A minibinder against a bacterial isochorismatase family protein

The site on this isochorismatase family protein from Alphaproteobacteria posed a problem of mixed chemistry. Built mostly of loops, it set greasy phenylalanine rings beside acidic side chains and backbone groups, so a binder had to cover nonpolar surface without stranding polar atoms. All structures and binding outcomes below were computed, and none was measured.

Target sequence: MAAATGRWITDMTAGNLDIDPTTTALLVVDLQNFTVGFDTHPTPGAQVLKNAVALADACRKQGMHVVLVRVGHGGAAKPPNPDIMVEEGFASSFQLTDEMVTIPEVLGPKEGDLVVDKYNWGAFHGTNLDTHLRRRGIRTLIVTGLVTEIGVDTTAREAYAHNYSQILVSDGMGGFTPDAHDYVLQTIFPRLGLVRSTKDVLAALG

Starting binder, 69 residues: MSESEEARLRNAEARRQLAALVLMAKKMTPSYAIFMLEDFLKANPDVEPTIRDSAREQVAIYERKRAAQ

Predicted complex (target, then binder):
Amino acid sequence: MAAATGRWITDMTAGNLDIDPTTTALLVVDLQNFTVGFDTHPTPGAQVLKNAVALADACRKQGMHVVLVRVGHGGAAKPPNPDIMVEEGFASSFQLTDEMVTIPEVLGPKEGDLVVDKYNWGAFHGTNLDTHLRRRGIRTLIVTGLVTEIGVDTTAREAYAHNYSQILVSDGMGGFTPDAHDYVLQTIFPRLGLVRSTKDVLAALG
Amino acid sequence: MSESEEARLRNAEARRQLAALVLMAKKMTPSYAIFMLEDFLKANPDVEPTIRDSAREQVAIYERKRAAQ
């Protein structure tokens, strides 16, 4: 019987999307001054920001929660344990400025928004994000932000593990390379949720 | 804390911040890298000349990259 495969067979196959504003939140991953200038692909960081602003405005108009996740001071740029061995790492002297961590004013925070500081790649690990979402009855996340294969992918995998449904906004994110972005969007994200464009999500929000 | 201790802490912090900015700027468009580096210079008028000179050298790198586009 195929009843258990509902997430493999979606009623939204024609590009239409049914969003319940009372149980769905927008999750914006790491759109802050140091990331929005990233030269990402296929959608550049500046355009990812524009798309996220449009999504946030539409979600707020529907009375939906908007969650702005950012890398805090001390951030995900360095490991929490300096003894962790990596091929690519940052010196313990690494420190983001106040300007670098600031969320662009055009995005927010606006009245009613939630701001979550993270200190790892994923938005859930070691944060109060799940508590905030559960207390508000949220079961579905619209996911946007930077960078596709780093903070966004990690967050999406964590959200799935926490039993959230997801709408992953394909042009609401961007990768450091086209290949990395394409791998995540084509191979990983279809197993974690629905993949939709900014245009399709905005149409569903009305 | 003495003024010389304040200056030393200010310079140490500025060095850490410039190191982070230099690393992140490699991922940015040249125009945005210049914007962030010039913002660093505006925010840090009283740090050691070696720190400010390093930031200016970075600006020059990205100015050349932008001109070559």

In the starting model, the binder's first helix lay against target Phe34, Phe38, Phe90 and Phe94. The following loop and the start of the second helix ran along the target loop from Asn33 to Asp39. Each design made one replacement in the template, the best binder up to that point.

Design 1. Replacing alanine 19 with phenylalanine was expected to leave binding about as it was. This first-helix position only grazed target Phe94, and the larger ring did no more, apparently adding little buried surface. The template was kept.

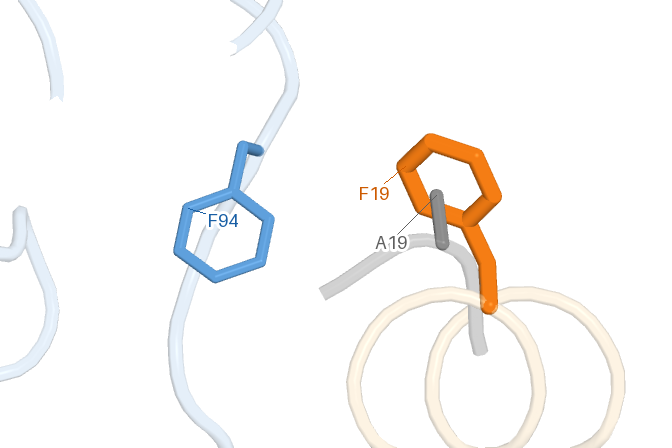
Alanine 19 to phenylalanine beside target Phe94, with the old side chain gray, the new one orange and target residues blue. Throughout, dashed lines are the polar contacts of just the one model drawn; the text goes by what most predictions agree on, which may be fewer bonds.

Design 2. With tyrosine 32 changed to glutamine, predicted association was strongly disfavored relative to the template. Early in the second helix, tyrosine had hydrogen-bonded to the backbone of target Asn33 and rested on Gly37. Glutamine kept both interactions, while contacts elsewhere were reshuffled, including those of binder Leu23 and Met24. A flexible amide may have braced this loop less well than a rigid ring. Tyrosine was retained.

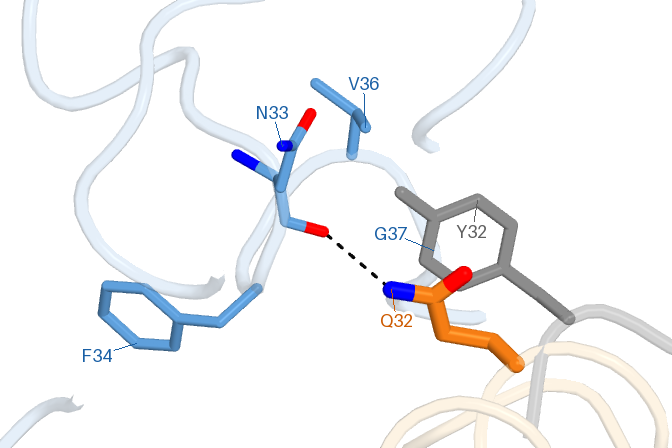
Tyrosine 32 to glutamine, with target Asn33, Phe34, Val36 and Gly37.

Design 3. The methionine 24 to leucine variant was predicted to bind more strongly than the template. From the first helix, methionine had touched target Phe34, Phe90 and Met100. Leucine lay against Phe34 and Phe94, and binder Leu21 took up the contact with Met100. Being branched and less flexible, leucine may have settled among the rings at a lower cost in mobility. This design became the template.

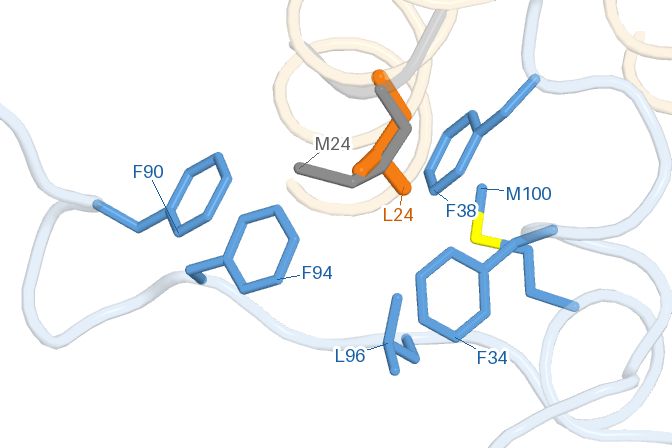
Methionine 24 to leucine, with target Phe34, Phe38, Phe90, Phe94, Leu96 and Met100.

Design 4. Changing methionine 28 to alanine made for an essentially unchanged binder in the prediction. In the loop between the helices, methionine had covered target Phe34, Gly37 and Phe38, whereas alanine only brushed Gly37, Phe38 and Asp39. Binder Tyr32 gained contact with target Phe34 and a hydrogen bond to Glu99, which may have offset the loss. Methionine stayed.

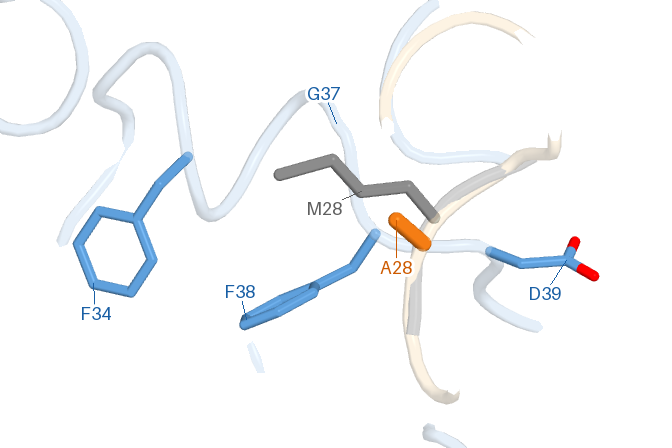
Methionine 28 to alanine, with target Phe34, Gly37, Phe38 and Asp39.

Design 5. Leucine 24 to tyrosine was classed as neutral for predicted affinity. Tyrosine kept leucine's contacts with target Phe34 and Phe94 and also reached Phe38, Leu96 and Met100. The patch thus had room for a ring, but the wider contact brought no clear gain, perhaps because placing a hydroxyl in nonpolar surroundings carries a cost. The template kept leucine.

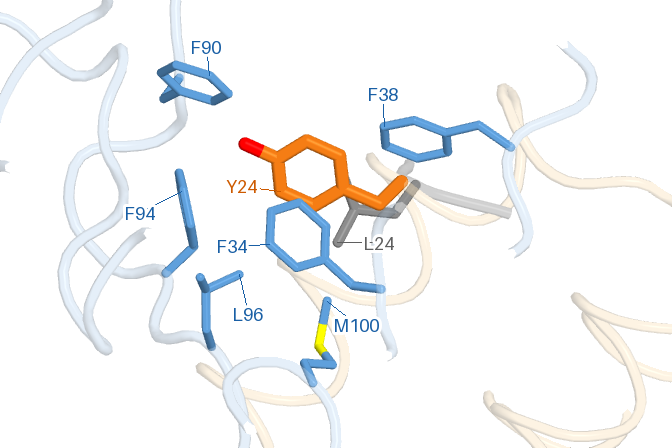
Leucine 24 to tyrosine, with target Phe34, Phe38, Phe90, Phe94, Leu96 and Met100.

Design 6. Replacing threonine 29 with alanine was expected to weaken binding greatly. The backbone hydrogen bond from this loop residue to target Gly37 survived, but the side chain no longer leaned on target Asp39. Threonine probably supplied close packing there and may also have helped to shape the binder's loop. The replacement was discarded.

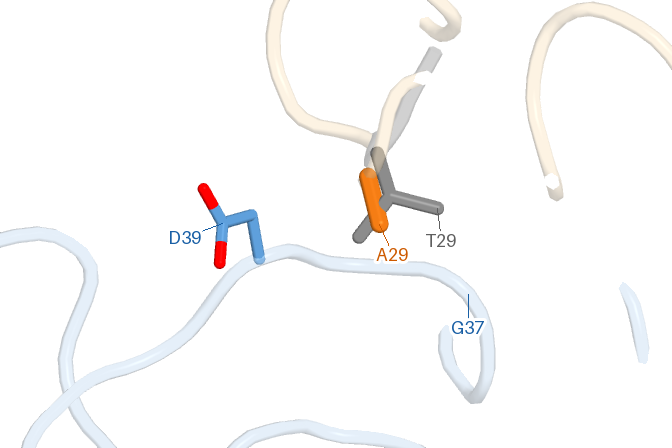
Threonine 29 to alanine, with target Gly37 and Asp39.

Design 7. For the binder with tyrosine 32 changed to phenylalanine, modelled association was far less favorable than for the template. The ring still sat on target Gly37, but without the hydroxyl the hydrogen bond to the Asn33 backbone was gone. Binder Leu23 also lost touch with target Phe90. Together with design 2, this suggested that neither the ring nor the hydrogen bond sufficed alone. Tyrosine remained.

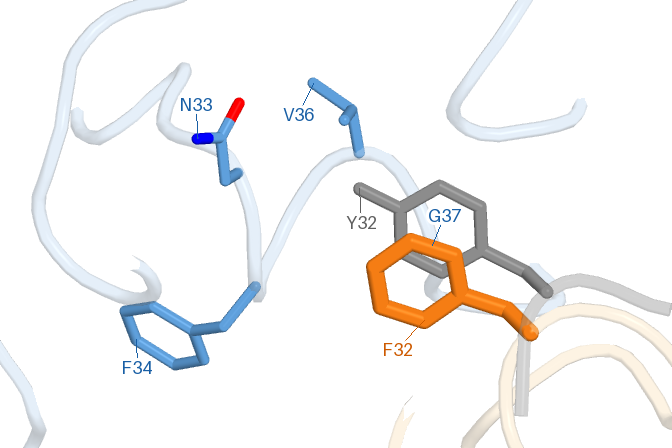
Tyrosine 32 to phenylalanine, with target Asn33, Phe34, Val36 and Gly37.

Design 8. The threonine 29 to serine variant was a weaker predicted binder than the template. Like alanine, serine preserved the backbone bond to target Gly37 and gave up the packing on target Asp39. The smaller penalty suggested that the hydroxyl had some value, although threonine's methyl branch seemed necessary for the full fit. Threonine was kept.

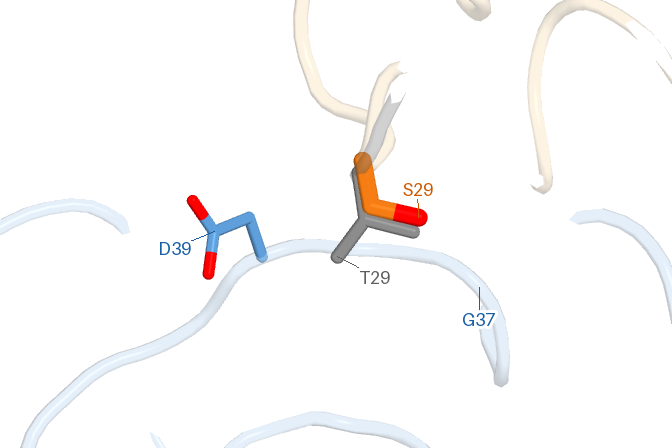
Threonine 29 to serine, with target Gly37 and Asp39.

Design 9. Changing leucine 23 to phenylalanine made for a better binder in the prediction. In the template, this first-helix leucine had touched only target Phe90, whereas the ring spanned Gly89, Phe90 and Phe94. A broad aromatic face plausibly suited a surface formed by a glycine and neighboring rings. Elsewhere, binder Glu13 gained a hydrogen bond to target Gln95, binder Tyr32 packed against target Asn33, and binder Met36 met target Met100. This design became the template, carrying Leu24 and Phe23.

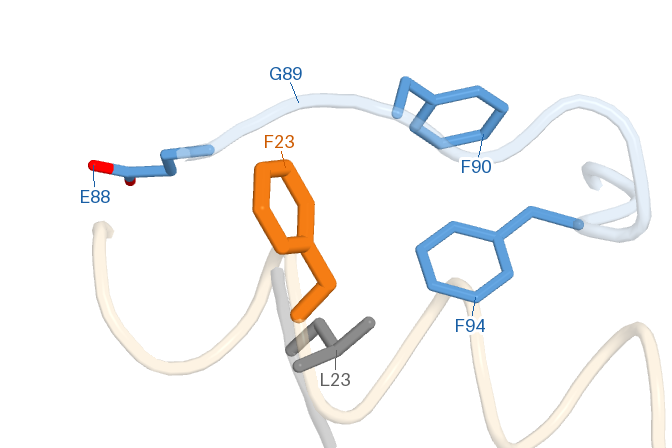
Leucine 23 to phenylalanine, with target Glu88, Gly89, Phe90 and Phe94.

Design 10. Phenylalanine 35 to histidine was computed to be neutral for affinity. Neither side chain at this second-helix position made lasting contact with the target, which probably explained the tolerance. Binder Leu24 lost a contact with target Phe38 at no evident cost. The template was unchanged.

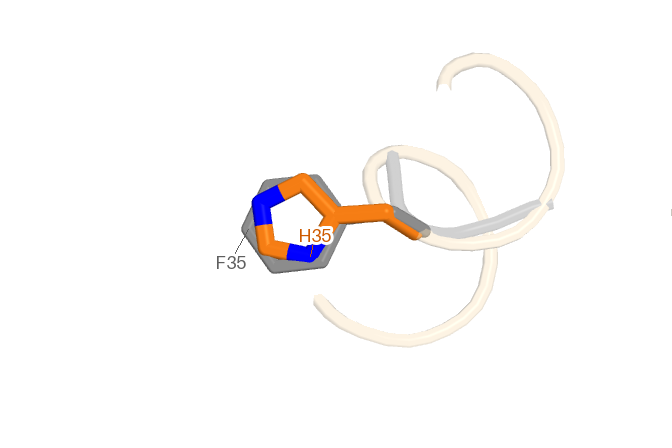
Phenylalanine 35 to histidine, with no target residue near enough to be drawn.

Design 11. Replacing lysine 27 with arginine was expected to have little effect on binding. At the end of the first helix, both residues lay against target Phe38 and Phe176, formed a salt bridge with Glu88 and made a backbone hydrogen bond to target Asp39. Either offered a nonpolar stem for the rings and a positive tip for the carboxylate. Lysine stayed.

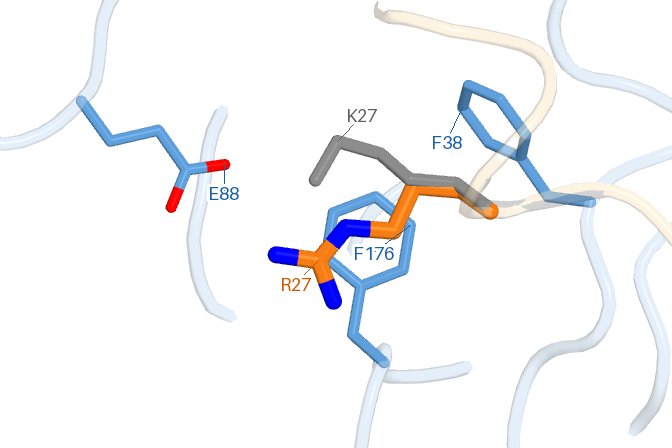
Lysine 27 to arginine, with target Phe38, Glu88 and Phe176.

Design 12. With phenylalanine 23 changed to tyrosine, predicted association was on par with the template. The ring still covered target Gly89, Phe90 and Phe94, and it now touched and hydrogen-bonded to Glu88. The new bond may merely have repaid the cost of stripping water from both partners. Phenylalanine was retained.

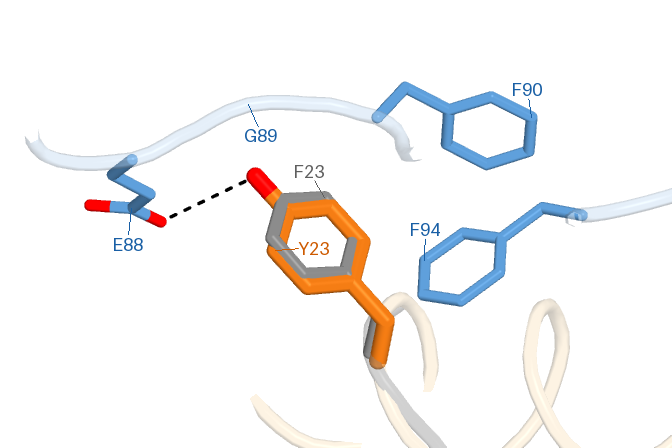
Phenylalanine 23 to tyrosine, with target Glu88, Gly89, Phe90 and Phe94.

Design 13. The tyrosine 32 to histidine variant was predicted to bind more weakly than the template. Histidine held the hydrogen bond to the target Asn33 backbone and the contact with Gly37, but no longer packed against Asn33. Farther away, binder Glu13 and Arg16 lost hydrogen bonds to target Gln95. The penalty was milder than those of glutamine and phenylalanine on earlier templates, consistent with a shorter polar ring doing part of tyrosine's job. It was not adopted.

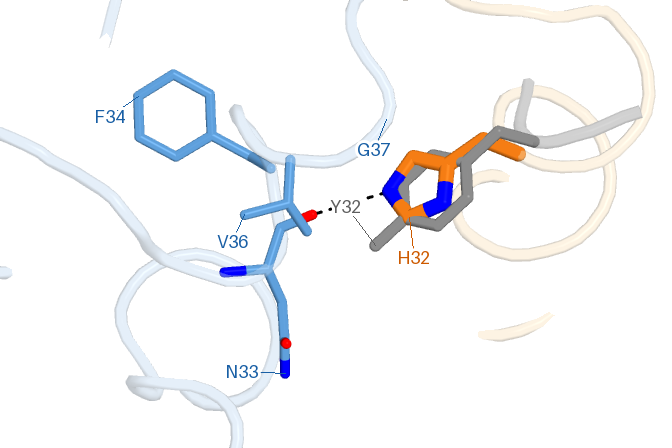
Tyrosine 32 to histidine, with target Asn33, Phe34, Val36 and Gly37.

Design 14. Changing methionine 28 to leucine made for a worse binder in the model. Leucine kept target Gly37 and Phe38 but missed Phe34, and binder Glu13, Arg16 and Gln17 each lost an interaction with target Gln95. Since alanine had been tolerated on an earlier template, the missing Phe34 contact was an unlikely sole cause. Leucine's branch may instead have fitted awkwardly and shifted the binder. Methionine was kept.

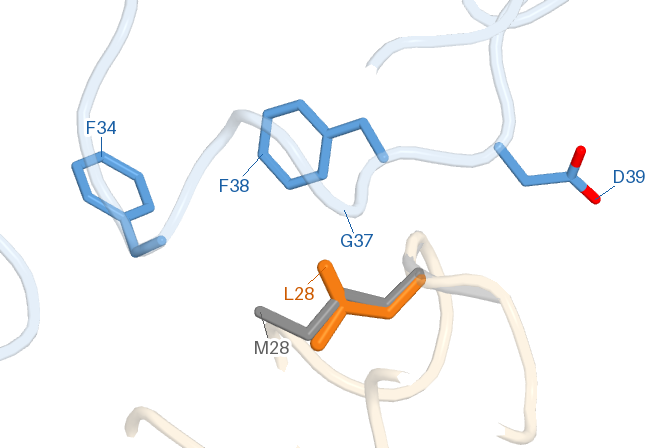
Methionine 28 to leucine, with target Phe34, Gly37, Phe38 and Asp39.

Design 15. Aspartate 39 to glutamate, in the binder's second helix, was judged neutral for predicted affinity. Both carboxylates lay near target Glu99, so the longer side chain left the like-charge pairing in place. Whether removing the charge would help was not tested. The template stood.

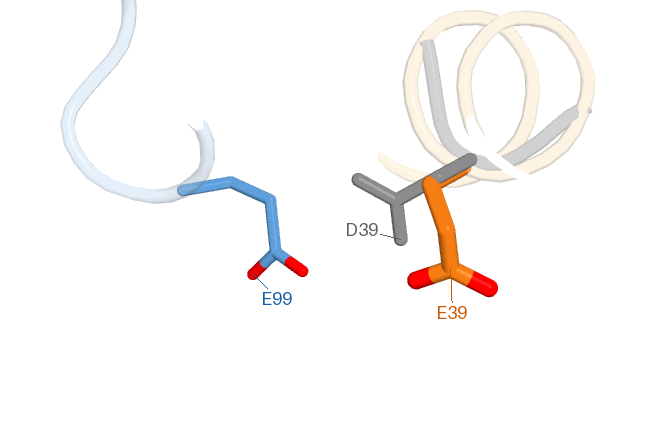
Binder aspartate 39 to glutamate, with target Glu99.

Design 16. Replacing phenylalanine 23 with tryptophan was expected to leave binding much the same. The larger ring engaged the same target residues, Gly89, Phe90 and Phe94, suggesting that phenylalanine already covered the useful surface. It was not carried forward.

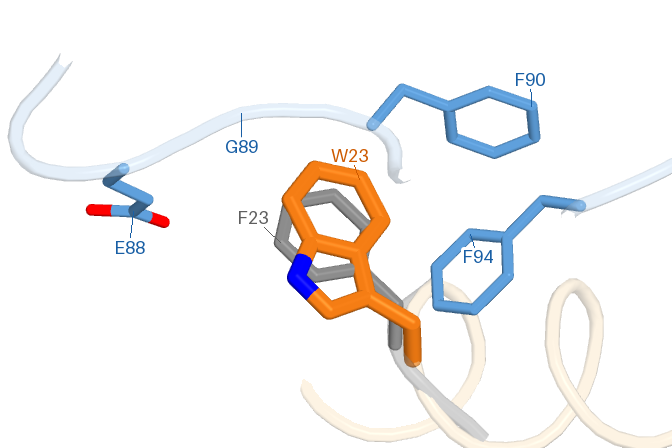
Phenylalanine 23 to tryptophan, with target Glu88, Gly89, Phe90 and Phe94.

The best binder overall was design 9, which combined methionine 24 to leucine with leucine 23 to phenylalanine. It was predicted to bind far better than the starting binder, and its interface was modelled with confidence.

Final binder: MSESEEARLRNAEARRQLAALVFLAKKMTPSYAIFMLEDFLKANPDVEPTIRDSAREQVAIYERKRAAQ

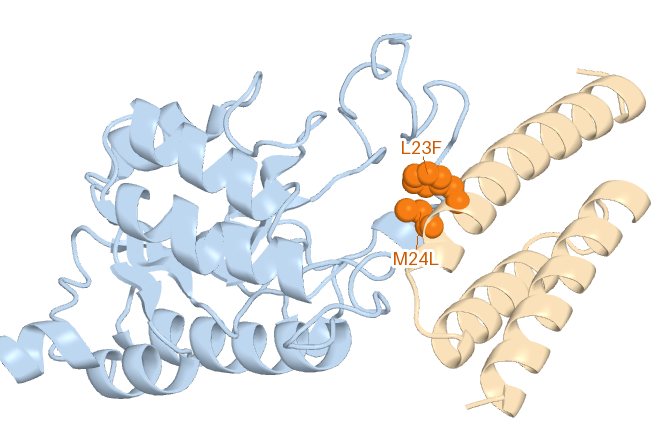
The final complex, with the target pale blue, the binder pale orange and the side chains that differ from the start as orange spheres.

Against this target, the predictions favored an aromatic residue at binder position 23, spanning target Gly89, Phe90 and Phe94, with phenylalanine, tyrosine and tryptophan serving about equally. At position 24, among the target's phenylalanines, they favored leucine over methionine, and tyrosine matched leucine. Position 27 accepted either lysine or arginine beside target Phe38, Phe176 and Glu88.

The predictions were strictest along the target loop from Asn33 to Asp39. They favored tyrosine at binder position 32, pairing a ring on Gly37 with a hydrogen bond to the Asn33 backbone, and threonine at position 29, fitted against target Asp39. They argued against glutamine, phenylalanine or histidine at 32, alanine or serine at 29, and leucine at 28, where methionine or alanine served. The replacements tried at binder positions 19, 35 and 39 made little difference, and extra bulk or an added hydrogen bond did not by itself improve predicted binding.